Designing a minibinder against a C-type lectin domain

The target is C-type lectin domain family 4 member K, isoform X2, from Metatheria, possibly a single domain of the protein: MAPQTERDLQGKNDQLERAKVSNTALQLQNQILIQRISERDIVHGENLYYFSCGKRSWEAAEQFCVSRGSHLTSVTSVEEQNFLYKKANGTYYWIGLSNQNDSGWQWTDGTPYNEAKSKEFWAIGKPSSDNDNNCVHFWANTQKSWNNFLCIFSSQFICKWSCESSGMCRNI

The starting design is a helical minibinder of 75 residues: MKLTESQKKSLKKHLKEAVEILLESDSPNEQEGIKDHSEDILLYLGIKNAPEVIAYARETGDADEFMEKVDKLVN

Here is the predicted structure of the unmutated complex.
Amino acid sequence: MAPQTERDLQGKNDQLERAKVSNTALQLQNQILIQRISERDIVHGENLYYFSCGKRSWEAAEQFCVSRGSHLTSVTSVEEQNFLYKKANGTYYWIGLSNQNDSGWQWTDGTPYNEAKSKEFWAIGKPSSDNDNNCVHFWANTQKSWNNFLCIFSSQFICKWSCESSGMCRNI
Amino acid sequence: MKLTESQKKSLKKHLKEAVEILLESDSPNEQEGIKDHSEDILLYLGIKNAPEVIAYARETGDADEFMEKVDKLVN
Repeated sequence: MAPQTERDLQGKNDQLERAKVSNTALQLQNQILIQRISERDIVHGENLYYFSCGKRSWEAAEQFCVSRGSHLTSVTSVEEQNFLYKKANGTYYWIGLSNQNDSGWQWTDGTPYNEAKSKEFWAIGKPSSDNDNNCVHFWANTQKSWNNFLCIFSSQFICKWSCESSGMCRNI
Repeated sequence: MKLTESQKKSLKKHLKEAVEILLESDSPNEQEGIKDHSEDILLYLGIKNAPEVIAYARETGDADEFMEKVDKLVN
């Protein structure tokens, strides 16, 4: 092999090594970005929760959760309520409670509504008797944080999965 | 979006409640969340300069005077 050809090959090898280093750096940067996105999913107890950044009407928010294999969150205990309202931290989030078509208050995930327990979660003076306030969001940074409101209003929202059915809790 | 009069009444009632909390809150995160929420309500009511209108509430410190301004803007 002529000396000039070996120098050309050495130059190409150097370029290849620099490209490999750059590619490795980009892959590492991509892994860090992916981790930051997945850290929006929060494991608590036997459930996984997603607190949205985007806003949707109540129906569109439920459709989003369903498309991801979940529902807008139910609240089944004081412990769960305390976790959720503190994480919401004064920001408004739809939850899975609605009273449409004169059906009474119902959870979209099929959890039975427990009126006696729920008295502790409704904001003072709520639910209001105002017409069309048929969907529920977190409204105050306290345990008594539920407000009924217009379902067409766009708000952030919380989806909930069971850890058993989702498989997503295995890495946390 | 075309709101019914009942929906407008509900939005205005909730807006007043939200602004009352905004004016009394000591929490920066709660204040930002309430401000954002209140601006969205104003946009639903057809008030396009929502940030300037919310600033008026904070300048006066009076939710009733704020609601009088909102009522004039919606009409």

The site consists mostly of target loops, together with the strand residues H137, N147 and F149. The binder's first helix lies against the target's W139, F149 and L150 and makes polar contacts with K126, D130, N133 and N147. Its second helix covers the target's Y92 and F153, reaching N89 at one end and K55, I152 and S154 toward the other. All structures and binding effects described here are computed, and none has been measured. Each design is made from the running best and compared with it. Edits always refer to binder residues.

1. L11Y is expected to give a weaker binder, so the starting design remains the running best. In the first helix, L11 rests on the target's F149 and L150. Tyrosine keeps those contacts and also reaches F153, but the extra reach brings no benefit. The larger ring and its hydroxyl may be awkward to fit into this hydrophobic space.

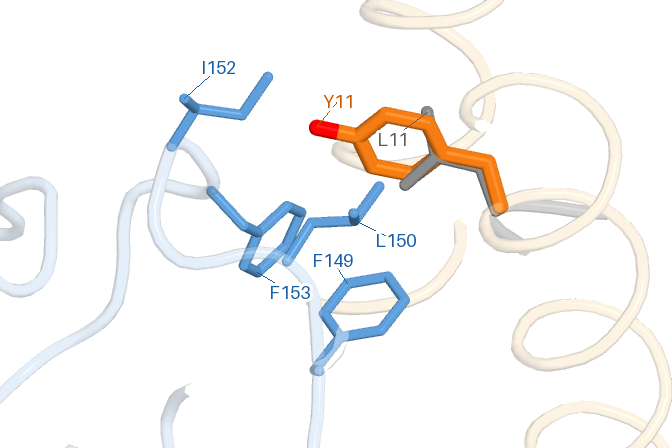
L11Y beside the target's F149, L150, I152 and F153, with the old side chain in gray, the new one in orange and target residues in blue. Only one of the repeated predictions is pictured each time, with dashes for its possible hydrogen bonds; the text counts only contacts that most of the models share.

2. With I21Q, predicted affinity rises, and this design becomes the running best. Isoleucine only packs against the target's W139, whereas glutamine both packs there and forms a hydrogen bond to it. The binder's K13 also settles against the target's D130. A side chain that offers a polar tip as well as some packing surface seems to suit this spot.

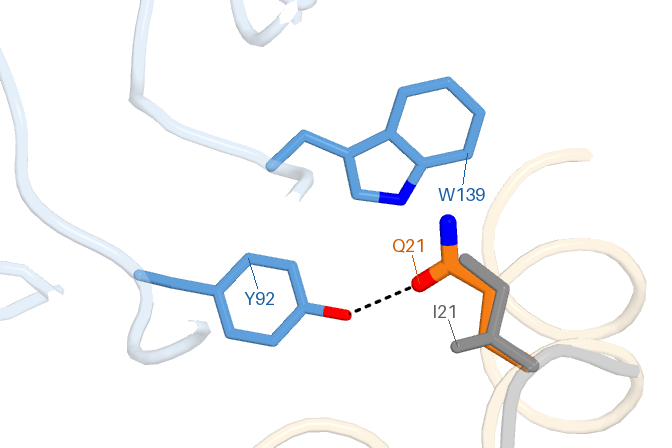
I21Q with the target's Y92 and W139.

3. L11E makes predicted affinity fall sharply, and the edit is dropped. The complex can no longer be modelled reliably, so there are no new contacts to read. The likely trouble is that a carboxylate replaces leucine against the target's F149 and L150, where it would have to shed water without a compensating partner.

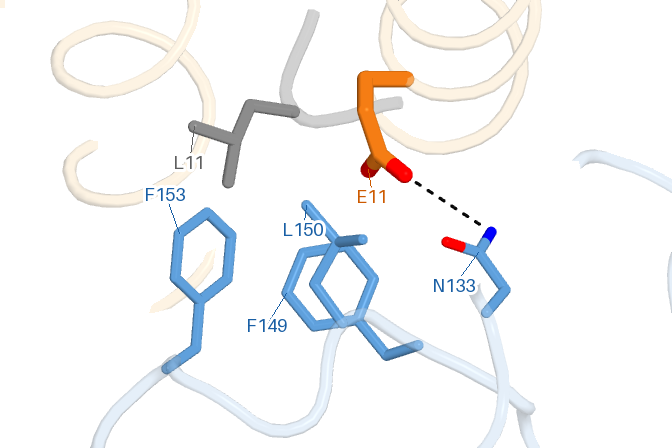
L11E and the target's N133, F149, L150 and F153.

4. G33N is expected to be a stronger binder and joins I21Q in the running best. The glycine, in the second helix, only grazes the target's Y92. Asparagine packs against the target's G90 and hydrogen bonds to its backbone, so the gain plausibly comes from giving an exposed loop a polar partner. Elsewhere, binder S6 picks up a hydrogen bond to target D132, and the bond from binder N29 to the target's N89 backbone, seen at the start, reappears. Binder D36 loses its salt bridge to target K55.

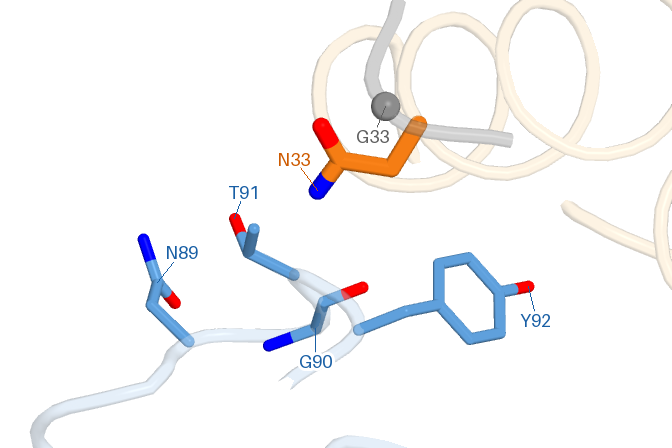
G33N next to the target's N89, G90, T91 and Y92.

5. L11A leaves predicted affinity about where it was, and the running best keeps its leucine. Alanine makes only glancing contact with the target's F149 and L150, while the neighboring binder residue S10 gains a hydrogen bond to the backbone of target N131. Taken with the tyrosine and glutamate results, this suggests that position 11 tolerates lost packing more readily than added bulk or charge.

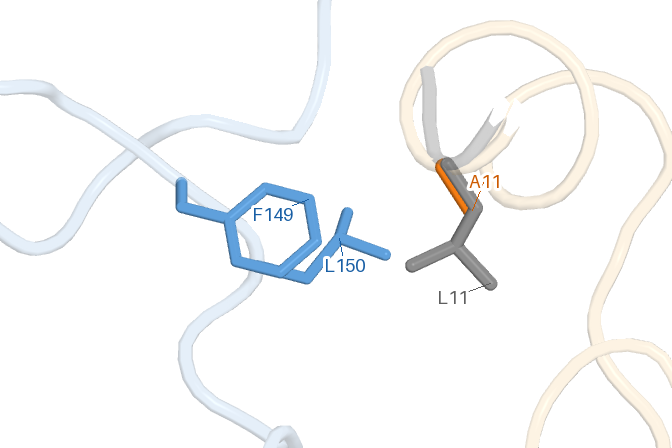
L11A with the target's F149 and L150.

6. H37M is expected to be a much weaker binder and is not kept. Methionine lies against the same target residues as histidine, Y92 and F153, and binder N33 even adds a contact with target T91. The contacts therefore do not explain the loss. One possibility is that a flat, rigid imidazole fits among these aromatic rings in a way that a flexible chain cannot.

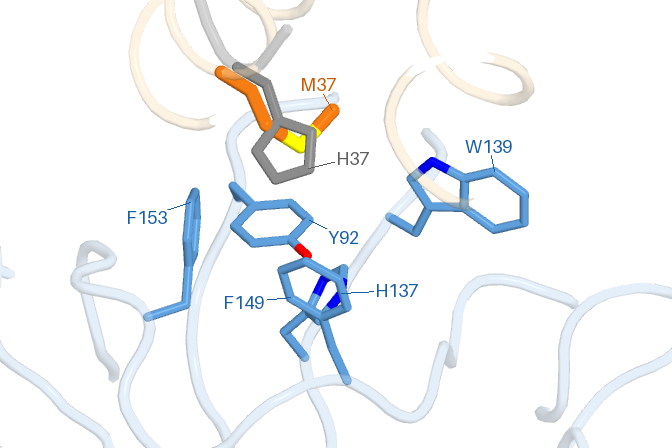
H37M among the target's Y92, H137, W139, F149 and F153.

7. Predicted affinity falls steeply with E17Y, so the glutamate stays. E17 both packs against the target's W139 and forms a salt bridge with K126, and tyrosine preserves only the packing. Other contacts go too: binder Q21 no longer packs on W139, and binder N29 and N33 lose their hydrogen bonds to the target's N89 and G90 backbone. The missing charge pair probably matters, and the bulky ring may also shift how the binder sits.

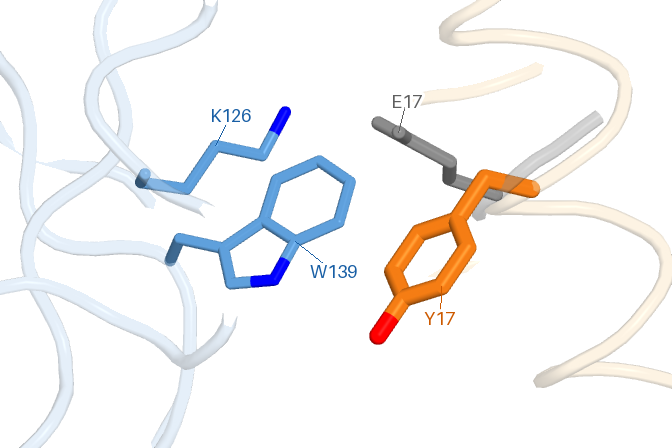
E17Y beside the target's K126 and W139.

8. Q21R makes no appreciable difference to predicted affinity, and glutamine is retained. In the running best, Q21 packs against the target's W139. Arginine exchanges that contact for hydrogen bonds to target Y92 and the W139 backbone. The trade appears even, which suggests that more than one long polar side chain can serve here.

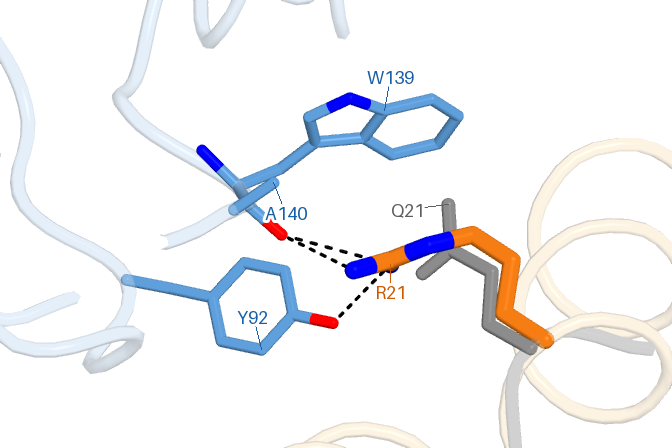
Q21R with the target's Y92, W139 and A140.

9. K13H+H14L+E17K is expected to bind far more weakly, and all three edits are discarded. No dependable bound arrangement emerges. In the running best, K13 pairs with the target's D130, and E17 pairs with K126 while leaning on W139. H14 packs against target F149 and hydrogen bonds to N147 and the N148 backbone. Leucine cannot make those side-chain hydrogen bonds, and a lysine at 17 would face a like charge. Both are plausible causes, but the blame cannot be assigned to any single edit.

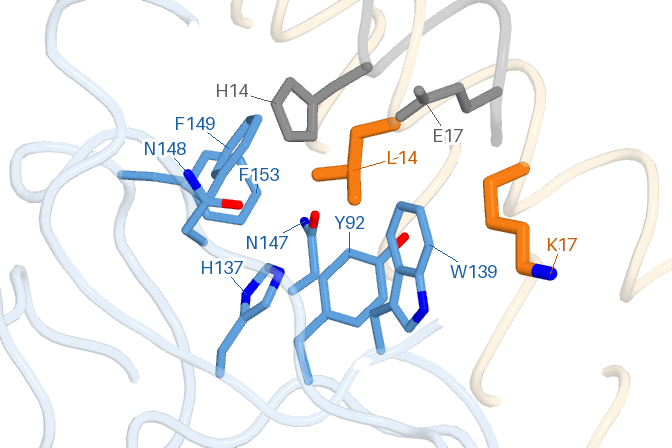
H14L+E17K with the target's Y92, H137, W139, N147, N148, F149 and F153.

10. For D40E, predicted affinity is essentially unchanged, so the running best stands. Like aspartate, glutamate forms a salt bridge with the target's K55 and touches F153. Its longer chain also packs against K55, while binder N29 loses its hydrogen bond to the target's N89 backbone. With the charge preserved, the length of the acid seems to matter little.

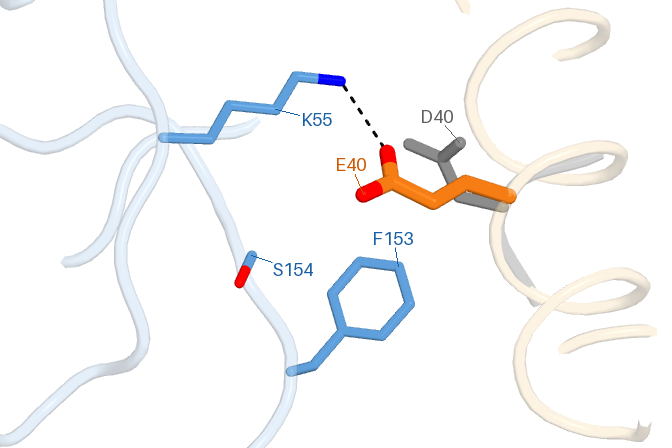
D40E near the target's K55, F153 and S154.

11. L11V+D40F+I41L gives what is expected to be a weaker binder, and it is set aside. Valine at 11 only brushes the target's F149 and L150. Phenylalanine at 40 lies against target K55 and F153 but gives up the salt bridge, and leucine at 41 touches F149 and F153 just as isoleucine does. Binder S6, N29 and N33 also lose their hydrogen bonds to the target. Since alanine is tolerated at 11, the lost charge at 40 is a reasonable suspect, though this combination cannot establish that.

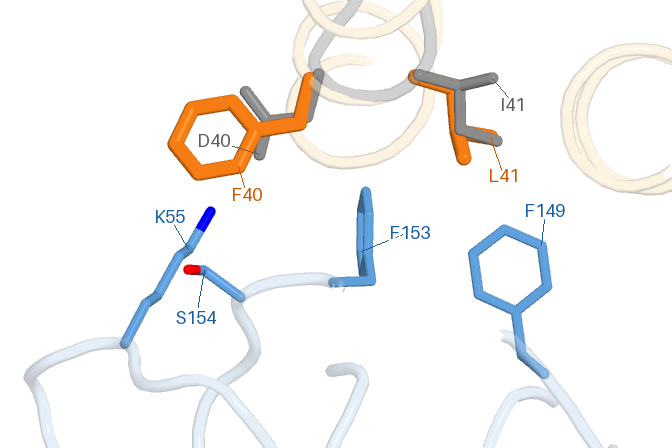
D40F+I41L with the target's K55, F149, F153 and S154.

12. K13N is expected to bind about as well as the running best and is not adopted. Lysine's salt bridge and packing with the target's D130 give way to a hydrogen bond from asparagine to the same residue. Binder M1 loses contact with target I152, and binder N29 again loses its bond to the N89 backbone. A neutral polar partner for D130 appears sufficient.

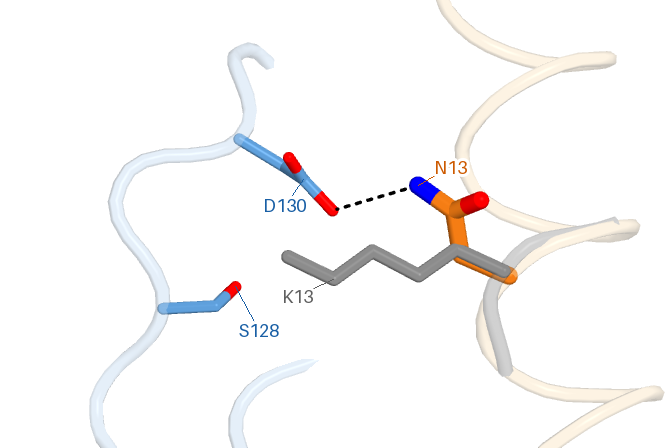
K13N beside the target's S128 and D130.

13. Y44H brings a large fall in predicted affinity, and the tyrosine is kept. Y44, in the second helix, packs against the target's F153 and hydrogen bonds to the backbone of S154. Histidine keeps the packing but loses the bond, probably because it is too short to reach. On the first helix, H14 also loses its hydrogen bond to target N147, so the disturbance may extend across the interface.

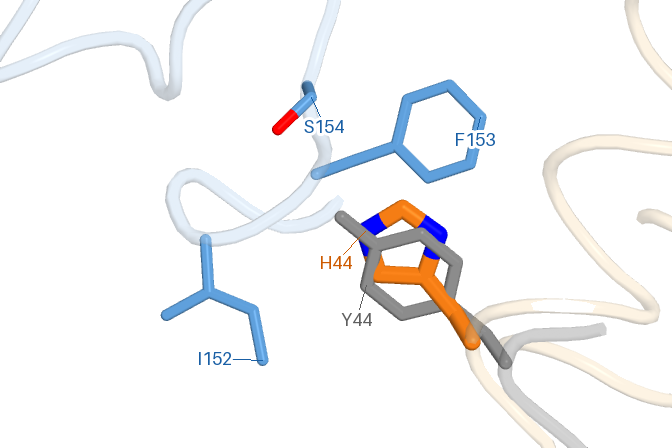
Y44H with the target's I152, F153 and S154.

14. With Q7F the design is expected to be a far weaker binder, so the edit goes no further. Glutamine rests against the target's L150, and phenylalanine touches D132 and I152 as well. These added contacts do not account for the result, although a large nonpolar ring might crowd the loops or screen the D132 carboxylate from water.

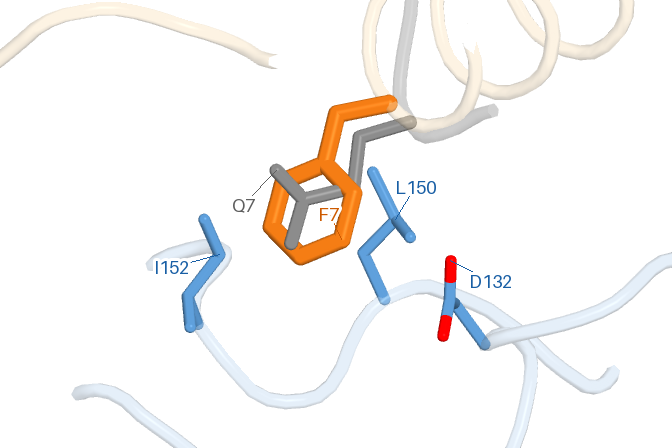
Q7F against the target's D132, L150 and I152.

15. N29H+I41V+K69Y raises predicted affinity, and the design becomes the running best. Histidine at 29 keeps the hydrogen bond to the target's N89 backbone and adds one to the N89 side chain. The smaller valine at 41 stays against target F153 but leaves F149. Position 69, in the fourth helix, has no persistent contact with the target as either lysine or tyrosine. Binder N33 loses its hydrogen bond to the target's G90 backbone. A firmer hold on N89 is an appealing explanation, but none of the three edits is tested alone.

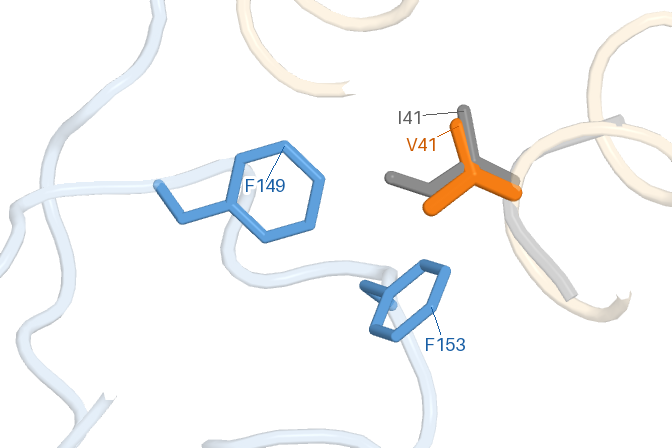
I41V with the target's F149 and F153.

The best design overall carries I21Q+N29H+G33N+I41V+K69Y. It is expected to be a much stronger binder than the starting design, and its interface is modelled with confidence: MKLTESQKKSLKKHLKEAVEQLLESDSPHEQENIKDHSEDVLLYLGIKNAPEVIAYARETGDADEFMEYVDKLVN

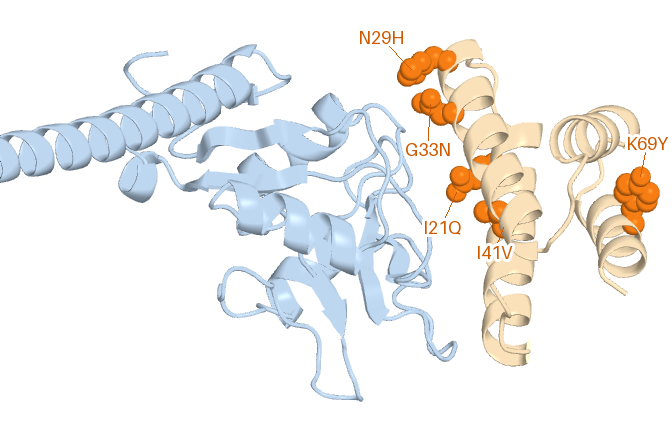
The final complex, with the target in pale blue, the binder in pale orange and the side chains that differ from the start as orange spheres.

Against this target, the predictions favor a binder that covers the hydrophobic surface of Y92, W139, F149, L150 and F153 while satisfying the polar groups around it. The clearest preferences in the binder are for glutamate at 17, paired with target K126, histidine at 37, against Y92 and F153, and tyrosine at 44, reaching the S154 backbone. H14, which bonds to target N147, also looks worth keeping, though it is changed only in combination.

There is more latitude elsewhere. Binder position 11 accepts leucine or alanine, position 13 takes lysine or asparagine opposite target D130, and position 40 takes either acid opposite K55. The predicted gains come with polar side chains at 21, near target W139, and at 33 and possibly 29, along the N89–G90 loop. Their individual contacts are less certain, since in the final model Q21 has no steady target contact and N33 only packs against G90. Valine at 41 and tyrosine at 69 are compatible with the best design, but their own contributions are unknown.

The predictions argue against an acid at 11, against the aromatic replacements tried at 7, 11 and 17, and against methionine at 37 or histidine at 44. Touching more of the target does not by itself improve predicted binding, and the size and polarity of each side chain appear to matter more.